Interviewer: The target is the regulatory protein RecX from Acidihalobacter: MGSDSSPRDVALRLLAQREHSFAELRVKLAGRGFSETETMATLAALADAGLQSDARYAEVYVRSRAGRSYGPLRIRAELRQRGVDAQCIDTALADHDEDWDAIARAHYRRHFGGRPPRDYTERAKRLRHMQQRGFDMQTLRTLTDIGDAAEDD

The starting design is a 66-residue minibinder: SEDARILALLESSLAAGGEVPEDVEDDEDDEIFAPDLGLPPGSTFQQSRKARLKQLIERYLRHQQQ

A model of the two together, with the target as the first chain:
Amino acid sequence: MGSDSSPRDVALRLLAQREHSFAELRVKLAGRGFSETETMATLAALADAGLQSDARYAEVYVRSRAGRSYGPLRIRAELRQRGVDAQCIDTALADHDEDWDAIARAHYRRHFGGRPPRDYTERAKRLRHMQQRGFDMQTLRTLTDIGDAAEDD
Amino acid sequence: SEDARILALLESSLAAGGEVPEDVEDDEDDEIFAPDLGLPPGSTFQQSRKARLKQLIERYLRHQQQ
């Protein structure tokens, strides 16, 4: 079916599928054989028209990953790898509606069944799990207090 | 002219009734971005494509009014 599509047409079809970061579209257009100059001009125009937005991309990404109970440290790393700049990431994480501590607490209770850990080894494994999901140390100390105290009382 | 081409492309895709264009492929990120469409859980891929396309048209038209 040839290459009679312009880079704009290809990018619009991709954006019609879902949000894309600027960096992601740049890679996909390069993979279709469009020059860097043509690609950058095209993407700048689409961003100016509001059809492509890293801010909107990050906002949706954060909402989706937070809904899967991932924490801000992991989400930040994932968005950086997707080419979103740090300020855009910081804004999306800060603007997210639900408190990150509440997200961590809900996941902890759901995943570990609301029981206190039996020993220090189990407690450490639980905290490592929460760290791997991207919750920071301040949040993890709060979980420990809740898990230990609330379950016994 | 450029505006007319953009709208014609988007409207043509909408009129196709959710038919997947040849140069668009499914990927794992479709699931990451799907919940922002306002569709109930269990919506089909074509329903999600149609909703997304309408969203994109609305954004473009809103931009043109500014």
């Amino acid at each position: 079916m040839g290459s009679d599509s312009s880079p704009r047409d290809v990018a619009l079809r991709l954006l019609a599928q879902r949000e894309h970061s600027f960096a992601e579209l740049r890679v996909k257009l390069a993979g279709r054989g469009f020059s860097e100059t043509e690609t950058m001009a095209t993407l700048a125009a689409l961003a100016d028209a509001g059809l492509q937005s890293d801010a909107r991309y990050a906002e949706v990404y954060v909402r989706s990953r937070a809904g899967r109970s991932y924490g801000p440290l992991r989400i930040r790393a994932e968005l950086r790898q997707r080419g979103v700049d740090a300020q855009c990431i910081d804004t999306a994480l800060a603007d997210h509606d639900e408190d990150w501590d509440a997200i961590a607490r809900a996941h902890y209770r759901r995943h570990f069944g609301g029981r206190p850990p039996r020993d220090y080894t189990e407690r450490a494994k639980r905290l490592r799990h929460m760290q791997q999901r991207g919750f920071d140390m301040q949040t993890l100390r709060t979980l420990t207090d809740i898990g230990d105290a609330a379950e016994d009382d | 002219s450029e505006d007319a081409r953009i709208l014609a492309l988007l409207e043509s895709s909408l009129a196709a009734g959710g038919e997947v264009p040849e140069d668009v492929e499914d990927d794992e990120d479709d699931e990451i971005f799907a919940p922002d469409l306002g569709l109930p859980p269990g919506s089909t891929f074509q329903q999600s494509r149609k909703a997304r396309l309408k969203q994109l048209i609305e954004r473009y038209l809103r931009h043109q009014q500014q």

What is the site like?

Designer: It is mostly helical. RecX offers nonpolar surface around L12, A16, Y57 and V60, among positively charged residues such as R8, R13, R18 and R32. All structures and binding changes here are computed predictions, not observations.

Interviewer: What does E25K, in a binder loop, do?

Designer: Predicted binding is essentially unchanged. Neither the start nor this charge-reversed mutant can be placed reliably on RecX, so the start remains the incumbent, our running best.

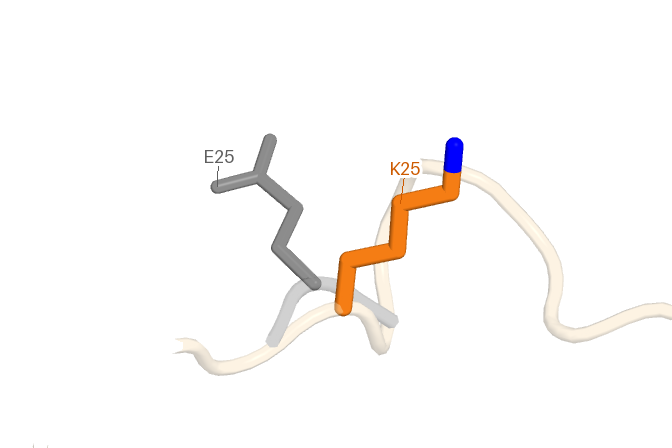
E25K is shown with the old side chain gray and the new orange; target residues, otherwise blue, are too distant to appear. Dashes in these pictures mark polar contacts in a single prediction; the discussion ignores those that don't recur across predictions.

Interviewer: And L9F/Y60L, in helices 1 and 3?

Designer: This mutant is predicted to bind far more tightly and becomes the incumbent. It has a credible pose, with F9 against the target's D9, L12 and R13, and L60 grazing its A49 and L51. The ring plausibly buries more surface, but this comparison cannot divide the credit.

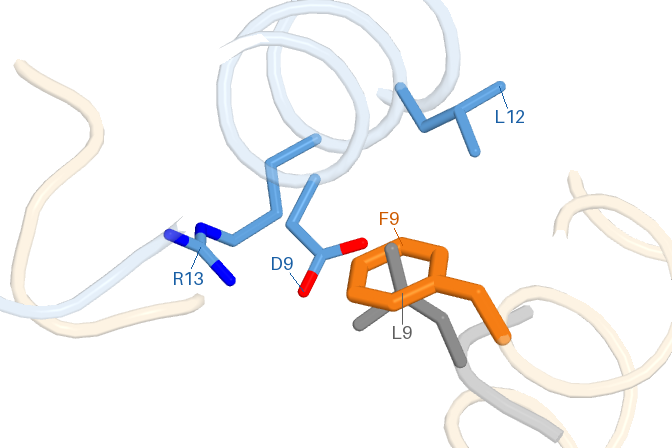
L9F is shown with target D9, L12 and R13.

Interviewer: What about F9H?

Designer: Predicted binding is reduced. Histidine hydrogen-bonds to target D9 and still meets L12, but leaves R13. The polar bond apparently cannot replace phenylalanine's broader nonpolar contact.

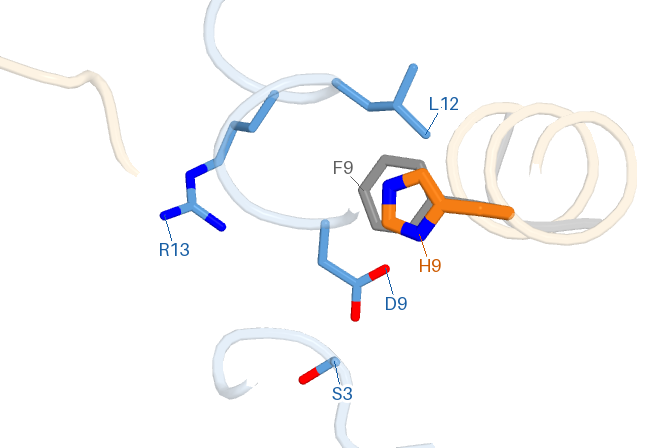
F9H appears beside target D9, L12 and R13.

Interviewer: How does F9S/P21D/D23N/F33T fare?

Designer: It is predicted to bind far more weakly. S9 only hydrogen-bonds to target D9, loop position 21 leaves target R13, and N23 loses the salt bridges to target R13 and R32. In helix 2, T33 adds hydrogen bonds to target R18 and E19 but gives up V60. Any of these losses could matter.

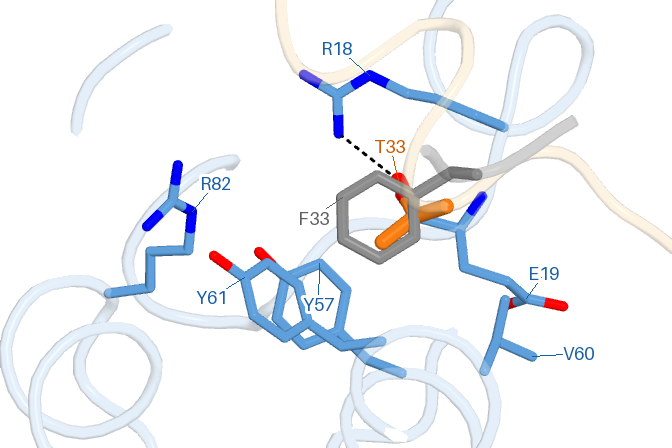
F33T is shown among target R18, E19, Y57, V60 and Y61.

Interviewer: And D23F/R49E?

Designer: Predicted binding drops sharply. F23 still touches target R32 but cannot pair with its charge or that of R13, while E49, in helix 3, hardly reaches target A16. Lost charge pairing is a likely contributor, though neither edit is isolated.

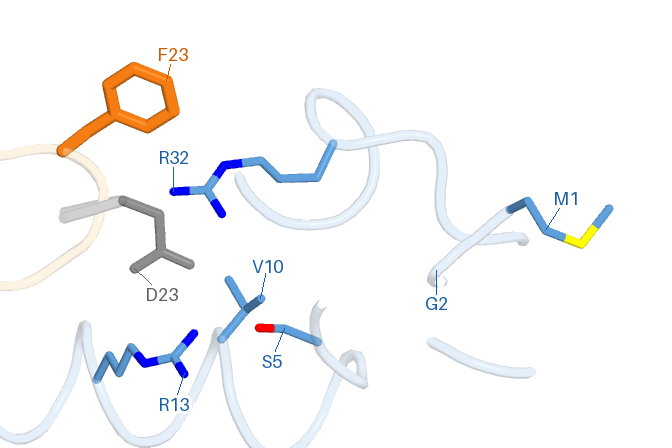
D23F appears with target residues including R13 and R32.

Interviewer: What happens with R5A, in helix 1?

Designer: It is predicted to weaken binding. R5 lies against target R8 despite their like charges, and alanine scarcely reaches it. The long side chain's packing seems to outweigh the repulsion.

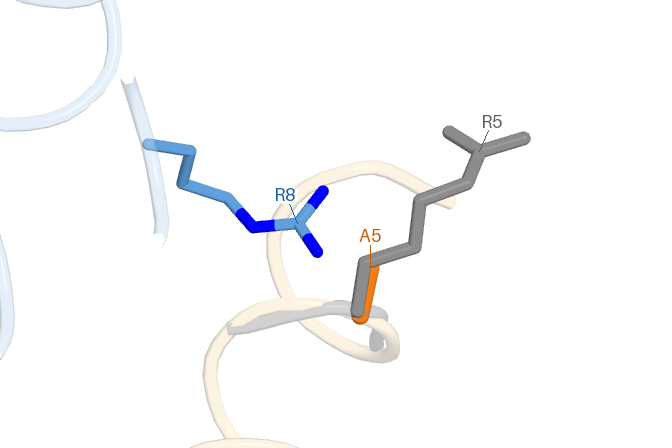
R5A is shown beside target R8.

Interviewer: And H63W, near the end of helix 3?

Designer: Predicted binding is reduced. Tryptophan keeps the hydrogen bond to target D48's backbone and the contacts with D48 and A49, and adds G50. These contacts don't explain the decline.

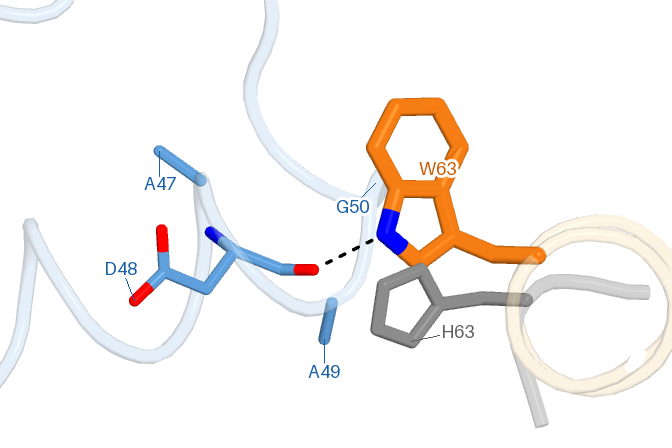
H63W appears with target A47, D48, A49 and G50.

Interviewer: What about R5Q/F9K/L10F/L53E?

Designer: Predicted binding is greatly reduced, and the pose becomes unreliable. F9's ring disappears, bulk is added near target L12, and helix 3 gains a charge near target A16. Charging nonpolar positions is a plausible cause, but no single edit can be blamed.

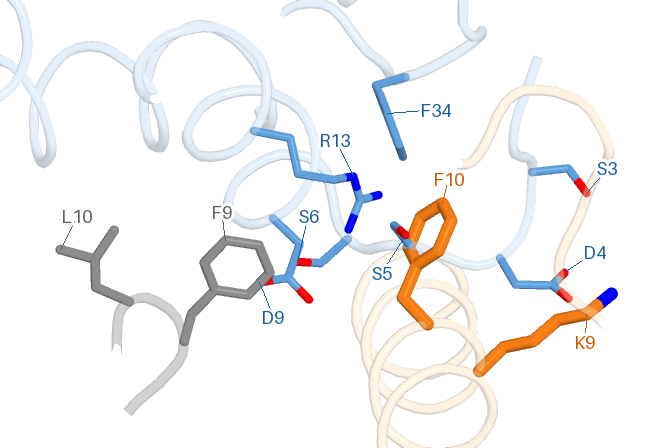
L10F and F9K are laid onto the earlier design's pose, near target residues including D9 and R13.

Interviewer: And E31Y, in helix 2?

Designer: Predicted binding stays about the same, so the incumbent stands. A salt bridge to target R68 gives way to a glancing contact with target S64, suggesting that this bridge is dispensable.

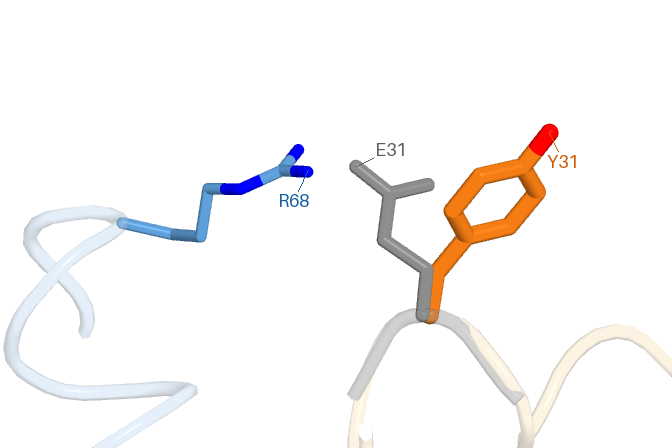
E31Y is shown with target R68.

Interviewer: What does F9N do?

Designer: It is predicted to weaken binding greatly. Asparagine holds none of the ring's contacts with target D9, L12 and R13, and the binder's R5 and I6 slip off target R8. F9 probably helps seat helix 1.

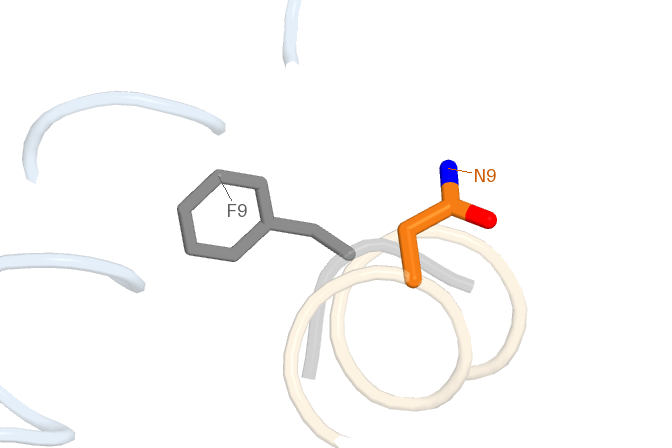
F9N is shown with the old binder laid onto the new pose and no target residue in range.

Interviewer: How about R49Y?

Designer: Predicted binding is improved, and the edit is carried forward. Tyrosine keeps arginine's contact with target A16 and extends to Q17, so a flat ring may cover this patch better. Elsewhere, binder F45 also reaches Q17, and binder D36 pairs with target R63.

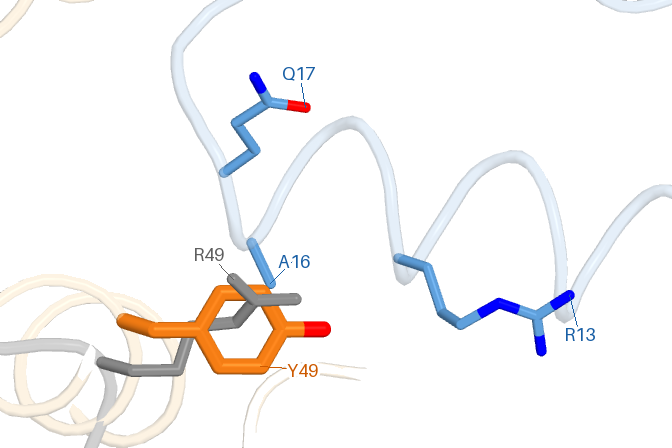
R49Y appears beside target R13, A16 and Q17.

Interviewer: And E2Q/D23E/F45T/L56S?

Designer: This mutant is predicted to bind much more weakly, with no dependable placement. In the incumbent, E2 and D23 pair with target R8 and R13, F45 meets target Q17, and L56 rests on target L15, A16 and L51. Shrinking two nonpolar side chains on helix 3 may hurt, but the effects can't be separated.

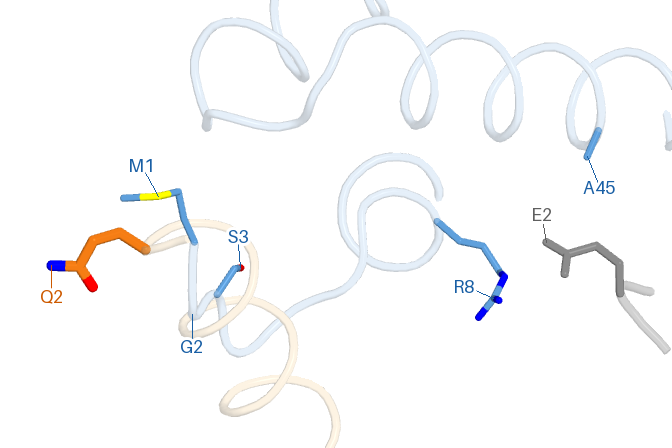
E2Q is laid onto the earlier design's pose, near target residues including R8 and A45.

Interviewer: What about L60Y?

Designer: Predicted binding falls steeply. Restoring tyrosine increases contact with target A49 and L51, so that patch doesn't explain it. The bulkier ring may shift the binder, since its D36 loses target R63 and its F45 loses target Q17. This isolates leucine as the better of the two here.

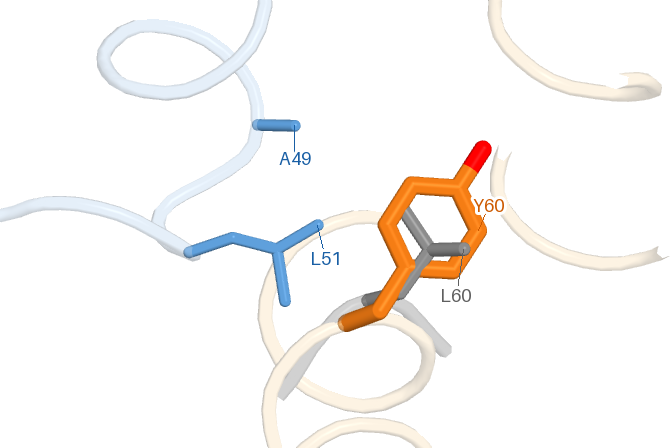
L60Y is shown with target A49 and L51.

Interviewer: And D26E, in the loop?

Designer: It is predicted to strengthen binding and joins the incumbent. Either acid only brushes target Q17, and binder D36 loses its bridge to target R63, so the contacts leave the gain unexplained.

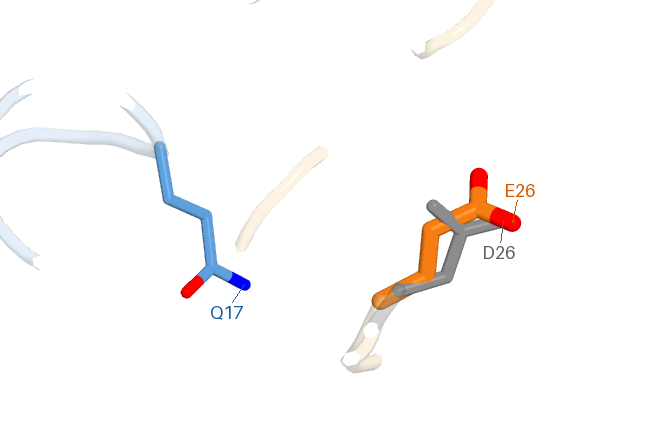
D26E appears beside target Q17.

Interviewer: How does D23N/F33I fare?

Designer: Predicted binding is much reduced. N23 loses the salt bridges to target R13 and R32, and the binder's V24 and E25 lose contacts too. I33 keeps the ring's target partners except E19. That points toward the missing charge, without clearing F33I.

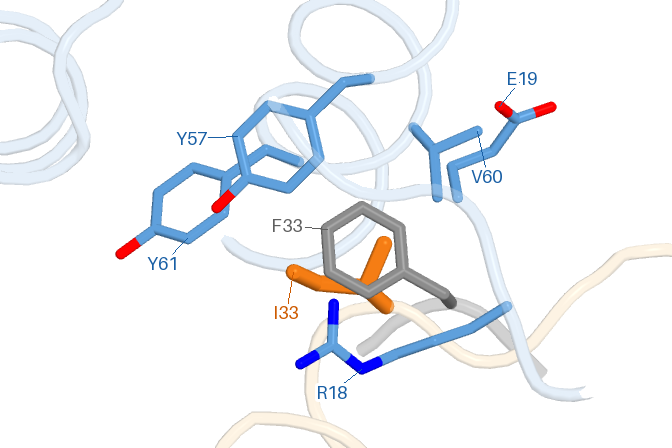
F33I is shown among target R18, E19, Y57, V60 and Y61.

Interviewer: What about D3N/E25K/D30E/D36S?

Designer: The mutant is predicted to bind more tightly and becomes the incumbent. S36, in helix 2, removes a negative charge near target E19 and meets target V60. E30 keeps a hydrogen bond to target Q17 but loses the bridge to R18, while binder positions 3 and 25 keep their contacts. Relieved repulsion is a plausible reason, though D36S isn't tested alone.

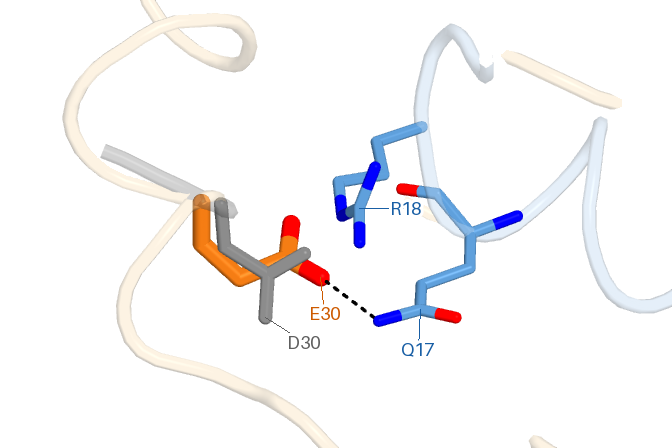
D30E appears with target Q17 and R18.

Interviewer: And L10S, in helix 1?

Designer: Predicted binding is greatly reduced. Serine loses leucine's contact with target L12, and binder I6 comes away from target L12 and L46. Leucine seems to hold this nonpolar cluster together.

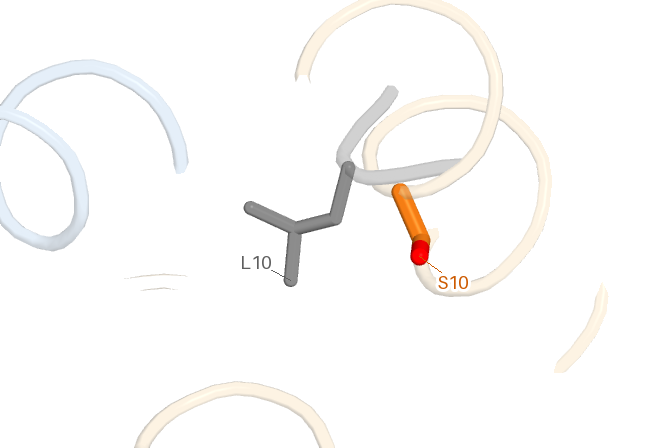
L10S is shown with the old binder laid onto the new pose and no target residue close enough to draw.

Interviewer: Which design ranks best overall?

Designer: The one carrying D3N/L9F/E25K/D26E/D30E/D36S/R49Y/Y60L, which has a confidently modelled interface and is predicted to bind far more tightly than the start: SENARILAFLESSLAAGGEVPEDVKEDEDEEIFAPSLGLPPGSTFQQSYKARLKQLIERLLRHQQQ

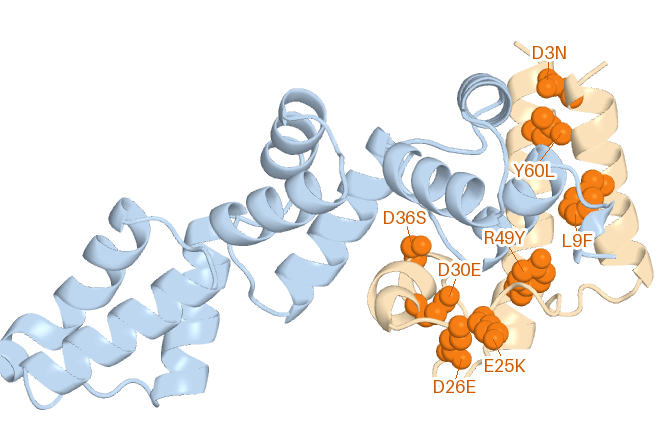
The whole complex shows the target in pale blue and the binder in pale orange, with side chains that differ from the start as orange spheres.

Interviewer: So what does this target want from a binder?

Designer: The predictions favor nonpolar F9 and L10 against target L12, a long side chain like R5 along target R8, and an aromatic Y49 over target A16 and Q17. They prefer leucine to tyrosine at 60, histidine to tryptophan at 63 and glutamate to aspartate at 26, for less clear reasons.

Combined edits suggest, more tentatively, keeping acidic D23 by target R13 and R32, F33 against target Y57 and V60, nonpolar F45 and L56 on helix 3, and a neutral residue at 36 near target E19. They argue against polar replacements at 9 and 10, and against assuming that a bigger side chain with more contact is better.